# Fitting a minibinder to a TfoX N-terminal domain protein

A phenylalanine on a loop is the landmark of this site on the TfoX N-terminal domain-containing protein from Limisphaerales. It lies next to a methionine, close to other aromatic side chains and just beyond a pair of arginines. All structures and binding outcomes described here were predicted by computer, and none came from an assay.

Target sequence: MADGSFSQFVREQLDGLPGIAFRRMFGGEGLYLGETFFGILHRGRLYFKTDAASRPDYEAAGMGPFQPNARQCLPAYREVPAAVLEDAAQLSTWAMRAAQCHPQSKAKRSARRRPRR

Starting minibinder, 64 residues: SELEILKKFLIKEGSSVAKLFMETLEDSEKEGESGEEIVKFLRMIMRNLFPEFYEKFEKFVESQ

A model of the two together, with the target as the first chain:
């Protein structure tokens, strides 16, 4: 129930993002821009995907990682600071940045391992 | 079916991660989503959130 009110608030804050979508997962919701997964709503908190460029902004705000249960910690996903959450324009900017945190995957990045296979 | 293979994998794994996926799978079934759509979605979530778990699943699929 409390999650429903928070979910509605987040939906309203992100309403201006074209292609925004929410889908249930893990007792909360996953957030997408088009086909790009970028965020998680879970137990009344919002987390965004981060990379090496964006994570320091979350850390500077003291934001911790997503923990879907007692045994799992996903440090690539960080809680969105309240100040950002409360400002729809800023939240949308951070969401778009999170959606662009598709790192070129270090495993694949080898610039294509060796050109082309 | 791919959904049956996914269920078999999740049961075999039995981990806390597998439980997260099983709960979501069951919720999706209750909402009437097709098995194909469920597997597509959960594969994407595995890849994004639990890449090592995703690798295990893909290897399991190949062994079926």
């Amino acid at each position: 129930m409390a999650d429903g009110s928070f979910s509605q608030f987040v939906r309203e804050q992100l309403d201006g993002l074209p292609g925004i979508a929410f889908r249930r997962m893990f007792g909360g919701e996953g957030l997408y821009l088009g086909e790009t997964f970028f965020g998680i709503l879970h137990r009344g908190r919002l987390y965004f995907k981060t990379d090496a460029a964006s994570r320091p902004d979350y850390e500077a705000a003291g934001m911790g990682p997503f923990q879907p249960n007692a045994r799992q910690c996903l440090p690539a996903y960080r809680e969105v600071p309240a100040a950002v959450l409360e400002d729809a324009a800023q939240l949308s900017t951070w969401a778009m940045r999170a959606a662009q945190c598709h790192p070129q995957s270090k495993a694949k990045r080898s610039a294509r391992r060796r050109p082309r296979r | 079916s791919e959904l049956e293979i996914l269920k078999k994998f999740l049961i075999k794994e039995g981990s806390s991660v597998a439980k997260l996926f099983m709960e979501t799978l069951e919720d999706s079934e209750k909402e009437g989503e097709s098995g194909e759509e469920i597997v597509k979605f959960l594969r994407m979530i595995m890849r994004n959130l639990f890449p090592e778990f995703y690798e295990k699943f893909e290897k399991f699929v190949e062994s079926q």

In the starting model, the binder surrounded that landmark, target Phe26, with Leu20 and Phe21 from helix 2, Ile45 and Leu49 from helix 3, and Phe50 from the following loop. Binder Glu31 and Glu33 formed salt bridges with target Arg24 and Arg23, respectively. Each mutant was built from and compared with the parent, the best design up to that point. Mutations always refer to the binder.

## 1. Ser28Asp + Phe41His

Ser28, in helix 2, had no stable target contact, while Phe41, in helix 3, rested against target Arg23, Met25 and Tyr32. The predicted grip of this mutant on the target tightened, and it became the parent.

Asp28 formed a salt bridge with target Arg24, and His41 touched only Arg23. Several neighboring contacts shifted, and binder Glu33 lost its salt bridge. An acid and a polar ring plausibly suited this arginine-rich edge, though their contributions could not be separated.

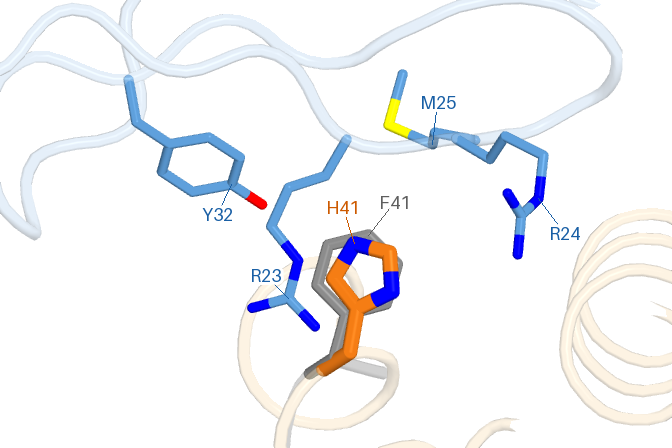
Phe41His beside target Arg23, Arg24, Met25 and Tyr32, with the old side chain in gray, the new one in orange and target residues in blue. In every panel, a dashed line is a polar contact in that particular model; the text goes by what most predictions agree on, which may be fewer bonds.

## 2. Asp27Tyr + Glu55Trp

Asp27, in helix 2, only grazed target Arg24, and Glu55, in helix 4, had no lasting contact. Computationally, this mutant bound far less favorably than the parent.

Tyr27 lay against Arg24, Trp55 found no partner, and binder Ser16 lost touch with target Arg71 and Gln72. Removing two acids may have reduced attraction to a site bordered by positive charges.

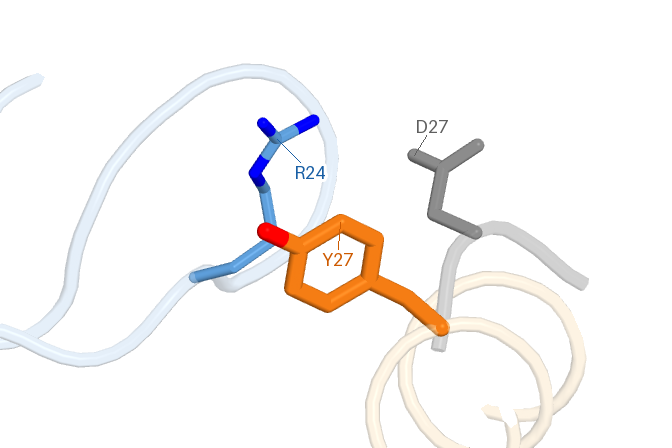
Asp27Tyr beside target Arg24.

## 3. Phe21Tyr + Glu33Leu

Phe21 leaned on target Phe26, while Glu33, in a binder loop, brushed target Arg24. The mutant was predicted to lose affinity.

Tyr21 still met Phe26, and Leu33 made no persistent contact. A hydroxyl in nonpolar surroundings or the loss of an acid near the arginines could have been responsible, but the contacts changed too little to say.

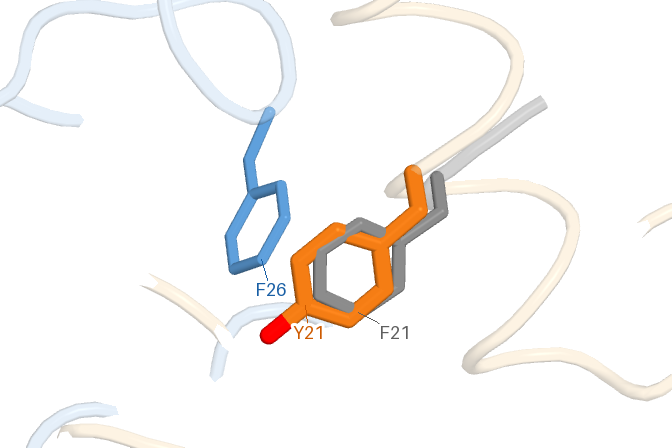
Phe21Tyr beside target Phe26.

## 4. Asp27Ser + Glu55Tyr

Asp27 sat at the fringe of target Arg24, and Glu55 lay outside the interface. The model suggested lower affinity than the parent's.

Ser27 skimmed Arg24 just as the aspartate had, and Tyr55 did not engage the target, so the contacts offered no explanation. As in mutant 2, two negative charges had gone, which may have mattered at longer range.

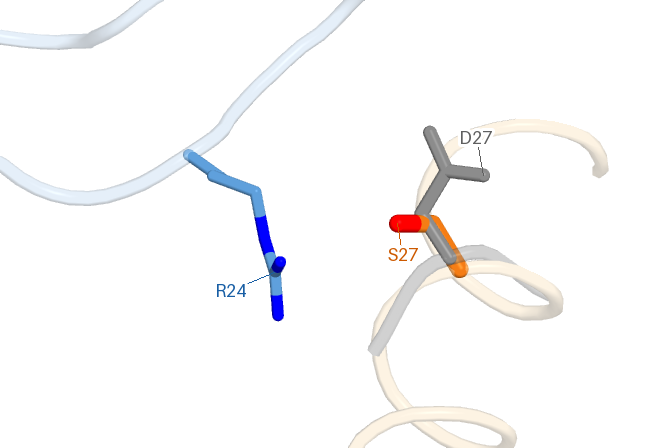
Asp27Ser beside target Arg24.

## 5. Phe21Tyr + His41Ser

Phe21 touched target Phe26, and His41 lay along target Arg23. These mutations were expected to weaken binding severely.

The binder could not be placed reliably, so no new contacts could be read. Tyr21 had also appeared in the milder setback of mutant 3, which cast suspicion on Ser41. Serine may have been too small to support the arginine.

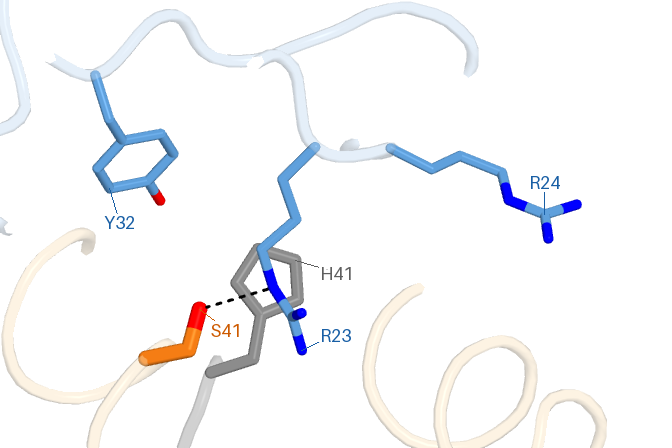
His41Ser with target Arg23, Arg24 and Tyr32.

## 6. Glu31Tyr + Glu55Asp

Glu31, in helix 2, rested on target Arg24, while Glu55 had no regular partner. With both mutations applied, predicted binding was roughly maintained, and the parent was kept.

Tyr31 took over the contact with Arg24, and Asp55 stayed out of the interface. An aromatic ring can lie against arginine's flat end, which may have let it stand in for glutamate here, while position 55 kept its charge.

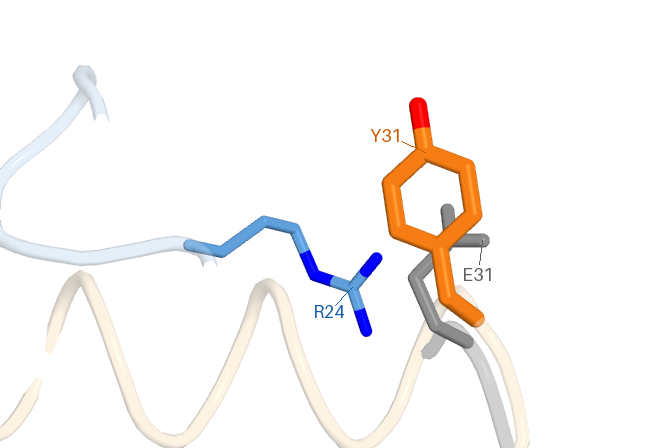
Glu31Tyr beside target Arg24.

## 7. Leu20Phe + Ile45Tyr

Leu20 touched target Phe26, Pro68 and Asn69, and Ile45 sat against target Met25 and Phe26. The mutant's modelled grip loosened sharply.

Phe20 kept the same partners. Tyr45 left Phe26, contacted target Met25, Tyr32 and Phe37, and hydrogen-bonded to the backbone of Arg23 and Arg24. Other hydrogen bonds appeared, but binder Ser16 lost target Arg71. The larger rings may have crowded the center, and the added contacts evidently did not mean a better fit.

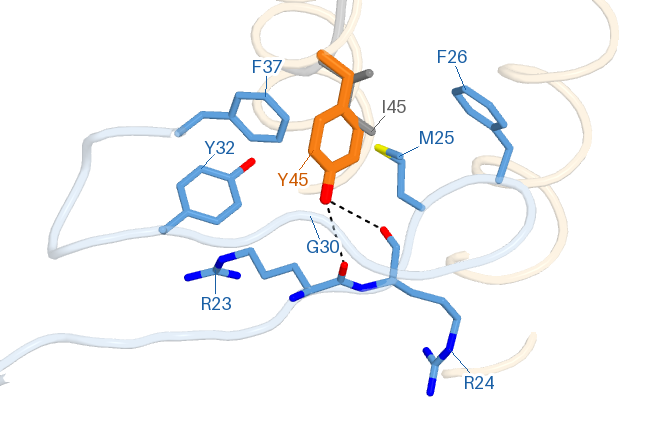
Ile45Tyr among target Arg23, Arg24, Met25, Phe26, Gly30, Tyr32 and Phe37.

## 8. Leu49Gln + Phe50Met

Leu49 nestled among target Met25, Phe37, Ile40, Leu74 and Tyr77, and Phe50 covered target Phe26 and Leu74. In the calculation, this mutant compared very poorly with the parent.

No trustworthy arrangement of the complex emerged. Burying a polar amide in a greasy pocket was probably costly, and flexible methionine may have been a poor substitute for the ring next door.

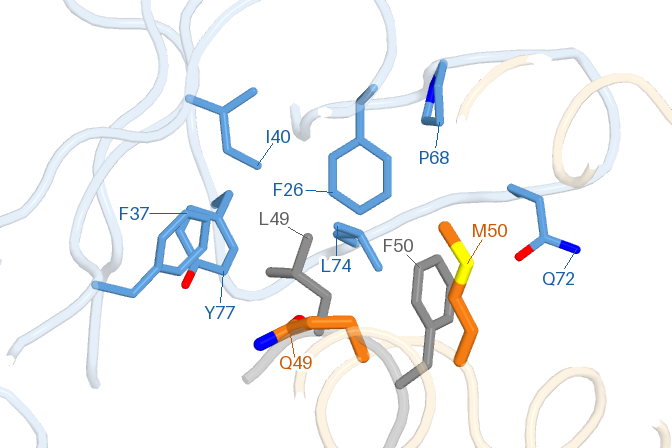
Leu49Gln and Phe50Met with target Phe26, Phe37, Ile40, Pro68, Gln72, Leu74 and Tyr77.

## 9. Ile45Leu + Asn48Gly

Ile45 contacted target Met25 and Phe26, while Asn48, a turn further along helix 3, touched target Phe37. A large loss of affinity was predicted.

Leu45 kept Met25 but traded Phe26 for Phe37, and Gly48 offered only a backbone hydrogen bond to target Tyr77. Binder Ser16 and Leu49 lost target Arg71 and Ile40, respectively. Glycine left no side chain to cover Phe37 and may also have destabilized the helix.

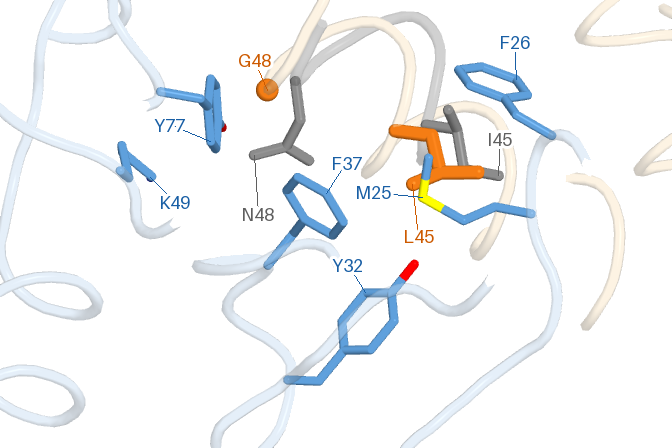
Ile45Leu and Asn48Gly with target Met25, Phe26, Tyr32, Phe37, Lys49 and Tyr77.

## 10. Ile45Leu + Asn48Glu

Here too, Ile45 began against target Met25 and Phe26, and Asn48 against target Phe37. The model put affinity higher than before, and this mutant became the parent.

Leu45 again met Met25 and Phe37. Glu48 lay across Phe37, formed a salt bridge with target Lys49 and hydrogen-bonded to target Tyr77. Mutants 9 and 10 differed only at position 48, so glutamate clearly outperformed glycine, probably by pairing a nonpolar stem with a well-placed charge. The effect of Leu45 alone remained unknown.

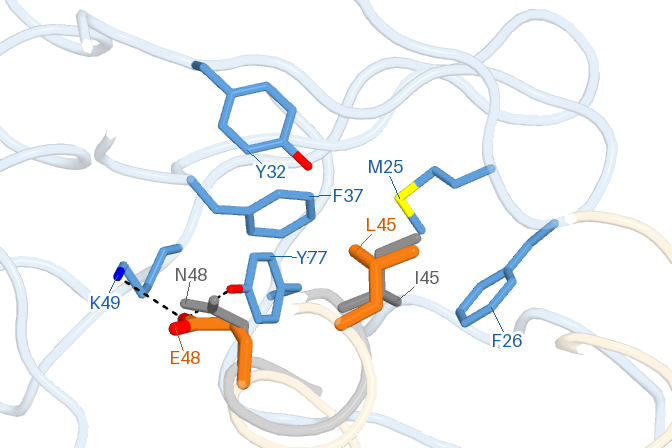
Asn48Glu and Ile45Leu with target Met25, Phe26, Tyr32, Phe37, Lys49 and Tyr77.

## 11. His41Trp + Phe50His

In the new parent, His41 touched and hydrogen-bonded to target Arg23, while Phe50 contacted target Phe26, Gln72 and Leu74. The pair of mutations was expected to weaken binding greatly.

Trp41 spread over target Arg23, Met25, Tyr32 and Phe37 and hydrogen-bonded to the Arg24 backbone. His50, however, held no stable contact, and binder Ser16 lost target Arg71. Losing the nonpolar cover at position 50 was a likely cause, although tryptophan's bulk could have contributed.

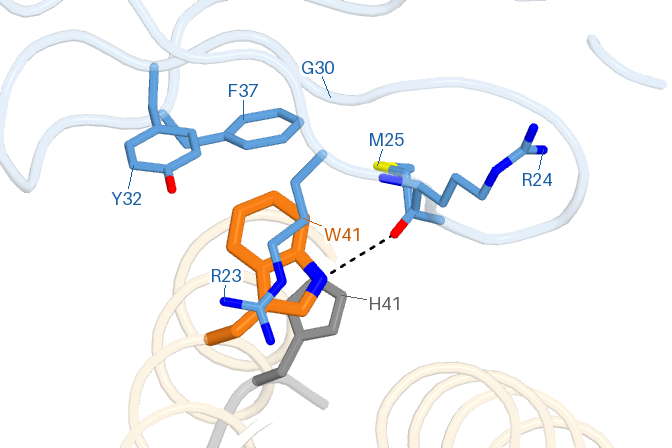
His41Trp among target Arg23, Arg24, Met25, Gly30, Tyr32 and Phe37.

## 12. Thr24Trp + His41Tyr

Binder Thr24, in helix 2, touched target Met25 and hydrogen-bonded to the Phe26 backbone, while His41 held target Arg23. With these mutations, computed binding was much reduced.

Trp24 contacted Met25 and Phe26 but hydrogen-bonded to the target Arg24 backbone instead. Tyr41 touched Arg23 and Tyr32 without histidine's hydrogen bond. Binder Phe21, Met44 and Leu45 lost target Phe26, Tyr32 and Met25, respectively, suggesting that the bulkier side chains had displaced their neighbors.

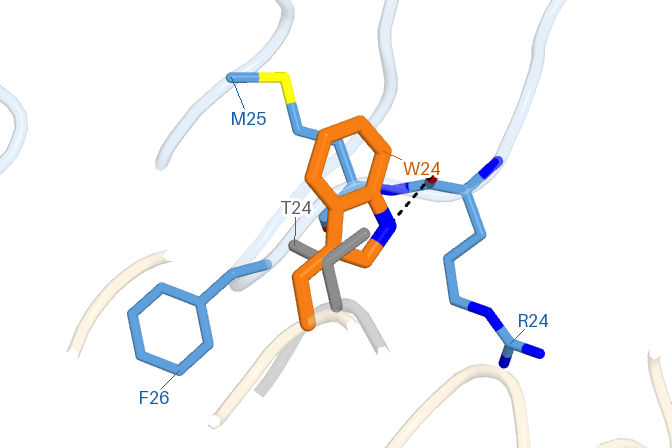
Thr24Trp beside target Arg24, Met25 and Phe26.

## 13. Glu37Asp + Leu49Phe

Binder Glu37, in helix 3, scarcely reached target Arg23, while Leu49 sat among target Phe26, Phe37, Leu74 and Tyr77. The predicted grip became far looser.

Asp37 remained marginal. Phe49 reached target Met25, Ile40 and Phe66 but left Phe37 and Tyr77. Despite new contacts elsewhere, binder Ser16 and Val17 came away from the target loop bearing Arg71 and Gln72. The ring may have fitted its pocket only by shifting the binder.

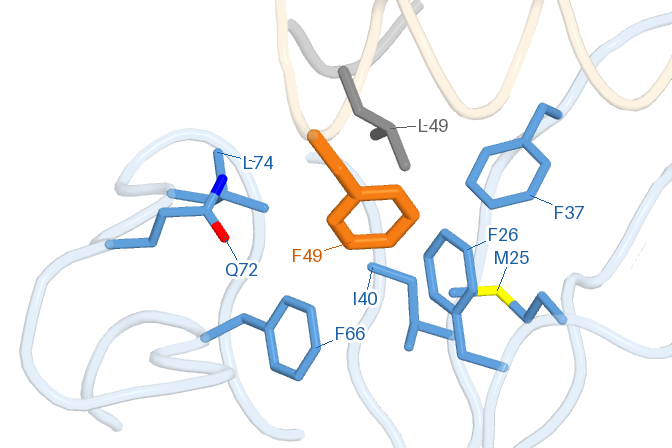
Leu49Phe among target Met25, Phe26, Phe37, Ile40, Phe66, Gln72 and Leu74.

## 14. Glu23Arg + Glu48Asp

Binder Glu23, in helix 2, lightly brushed target Phe26 and Gly27, while Glu48 engaged target Phe37, Lys49 and Tyr77. Computationally, this mutant bound much less well than the parent.

The binder's new Arg23 settled against target Gly27. Asp48 hardly touched Phe37 and made neither the salt bridge nor the hydrogen bond. Aspartate kept the charge but apparently lacked the reach, and adding a positive charge near the target's arginines may also have hurt.

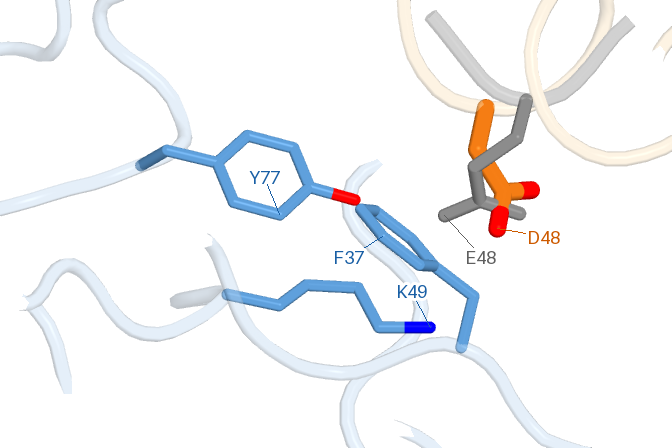
Glu48Asp with target Phe37, Lys49 and Tyr77.

## 15. Asp27Asn + Phe50Tyr

Asp27 now rested against target Arg24, and Phe50 touched target Phe26, Gln72 and Leu74. The mutant was predicted to suffer a steep fall in affinity.

Asn27 only grazed Arg24. Tyr50 kept Phe26 and Leu74 and hydrogen-bonded to Gln72. Binder Lys40 gained a salt bridge with target Glu35, while binder Ser16 lost target Arg71. Either the missing charge at position 27 or the added hydroxyl at position 50 could have been the problem.

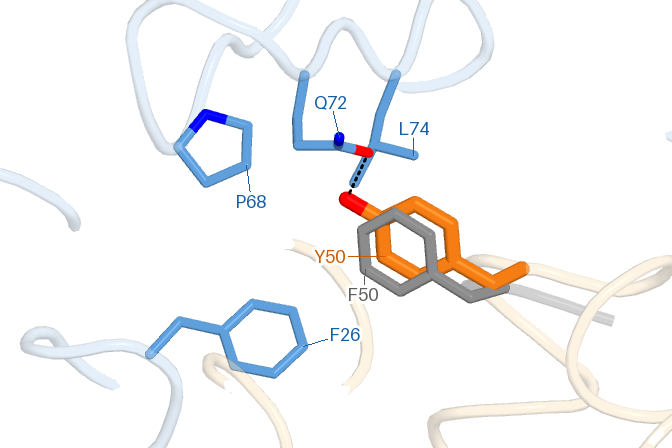
Phe50Tyr among target Phe26, Pro68, Gln72 and Leu74.

## 16. Glu48Gln + Leu49Ile

Glu48 linked target Phe37, Lys49 and Tyr77, while binder Leu49 contacted target Phe26, Phe37, Leu74 and Tyr77. The model left affinity far below the parent's.

Gln48 retained only a hydrogen bond to target Lys49, whereas Ile49 kept all of leucine's partners. This pointed toward the loss of glutamate's charge, though isoleucine's branching near the backbone may also have fitted poorly.

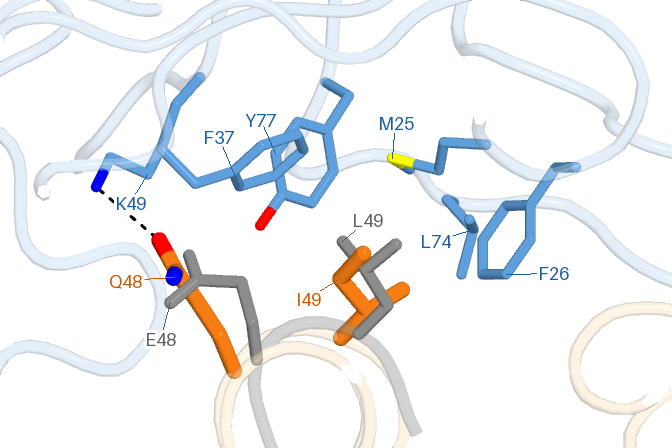
Leu49Ile and Glu48Gln with target Met25, Phe26, Phe37, Lys49, Leu74 and Tyr77.

## The final design

The best design was mutant 10, carrying Ser28Asp + Phe41His + Ile45Leu + Asn48Glu. It was predicted to bind far better than the starting design, with a confidently modelled interface. In that model, binder Asp28 and Glu33 both formed salt bridges with target Arg23, and binder Glu31 with target Arg24.

Final sequence: SELEILKKFLIKEGSSVAKLFMETLEDDEKEGESGEEIVKHLRMLMRELFPEFYEKFEKFVESQ

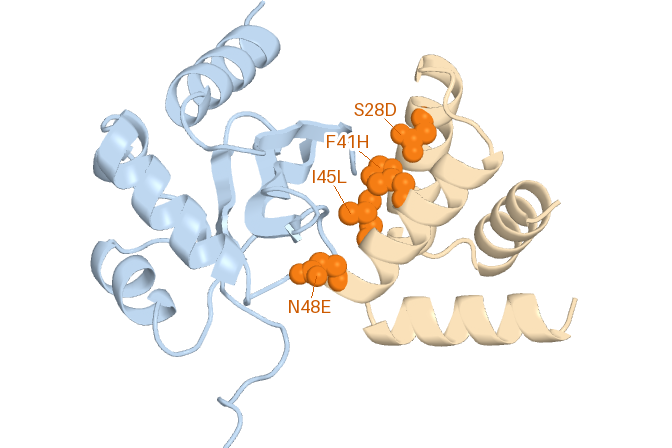
The final complex, with the target in pale blue, the binder in pale orange and side chains that differ from the start as orange spheres.

## What this target wants from a binder

The predictions favored a snug nonpolar center over target Met25, Phe26, Phe37 and Leu74, supplied by binder Leu20, Phe21, Leu45, Leu49 and Phe50, with Met44 against target Tyr32. Binder Thr24 added a hydrogen bond to the Phe26 backbone, while Ser16 and Val17 held the loop at target Arg71 and Gln72.

At the rim, they favored acids. Binder position 48 did best with glutamate, which had both the length and the charge to engage target Lys49 and Tyr77. Facing target Arg23 and Arg24, the preferred binder set was Asp27, Asp28, Glu33 and the modest polar ring of His41, with either glutamate or tyrosine apparently acceptable at position 31.

Because mutations came in pairs, most single-position preferences remained inferences. Taken together, the predictions argued against larger rings at binder positions 20, 24, 41, 45 and 49, added polarity at 21, 49 and 50, shrinking the side chain at 41 or 48, and removing the charge at 27 or 48.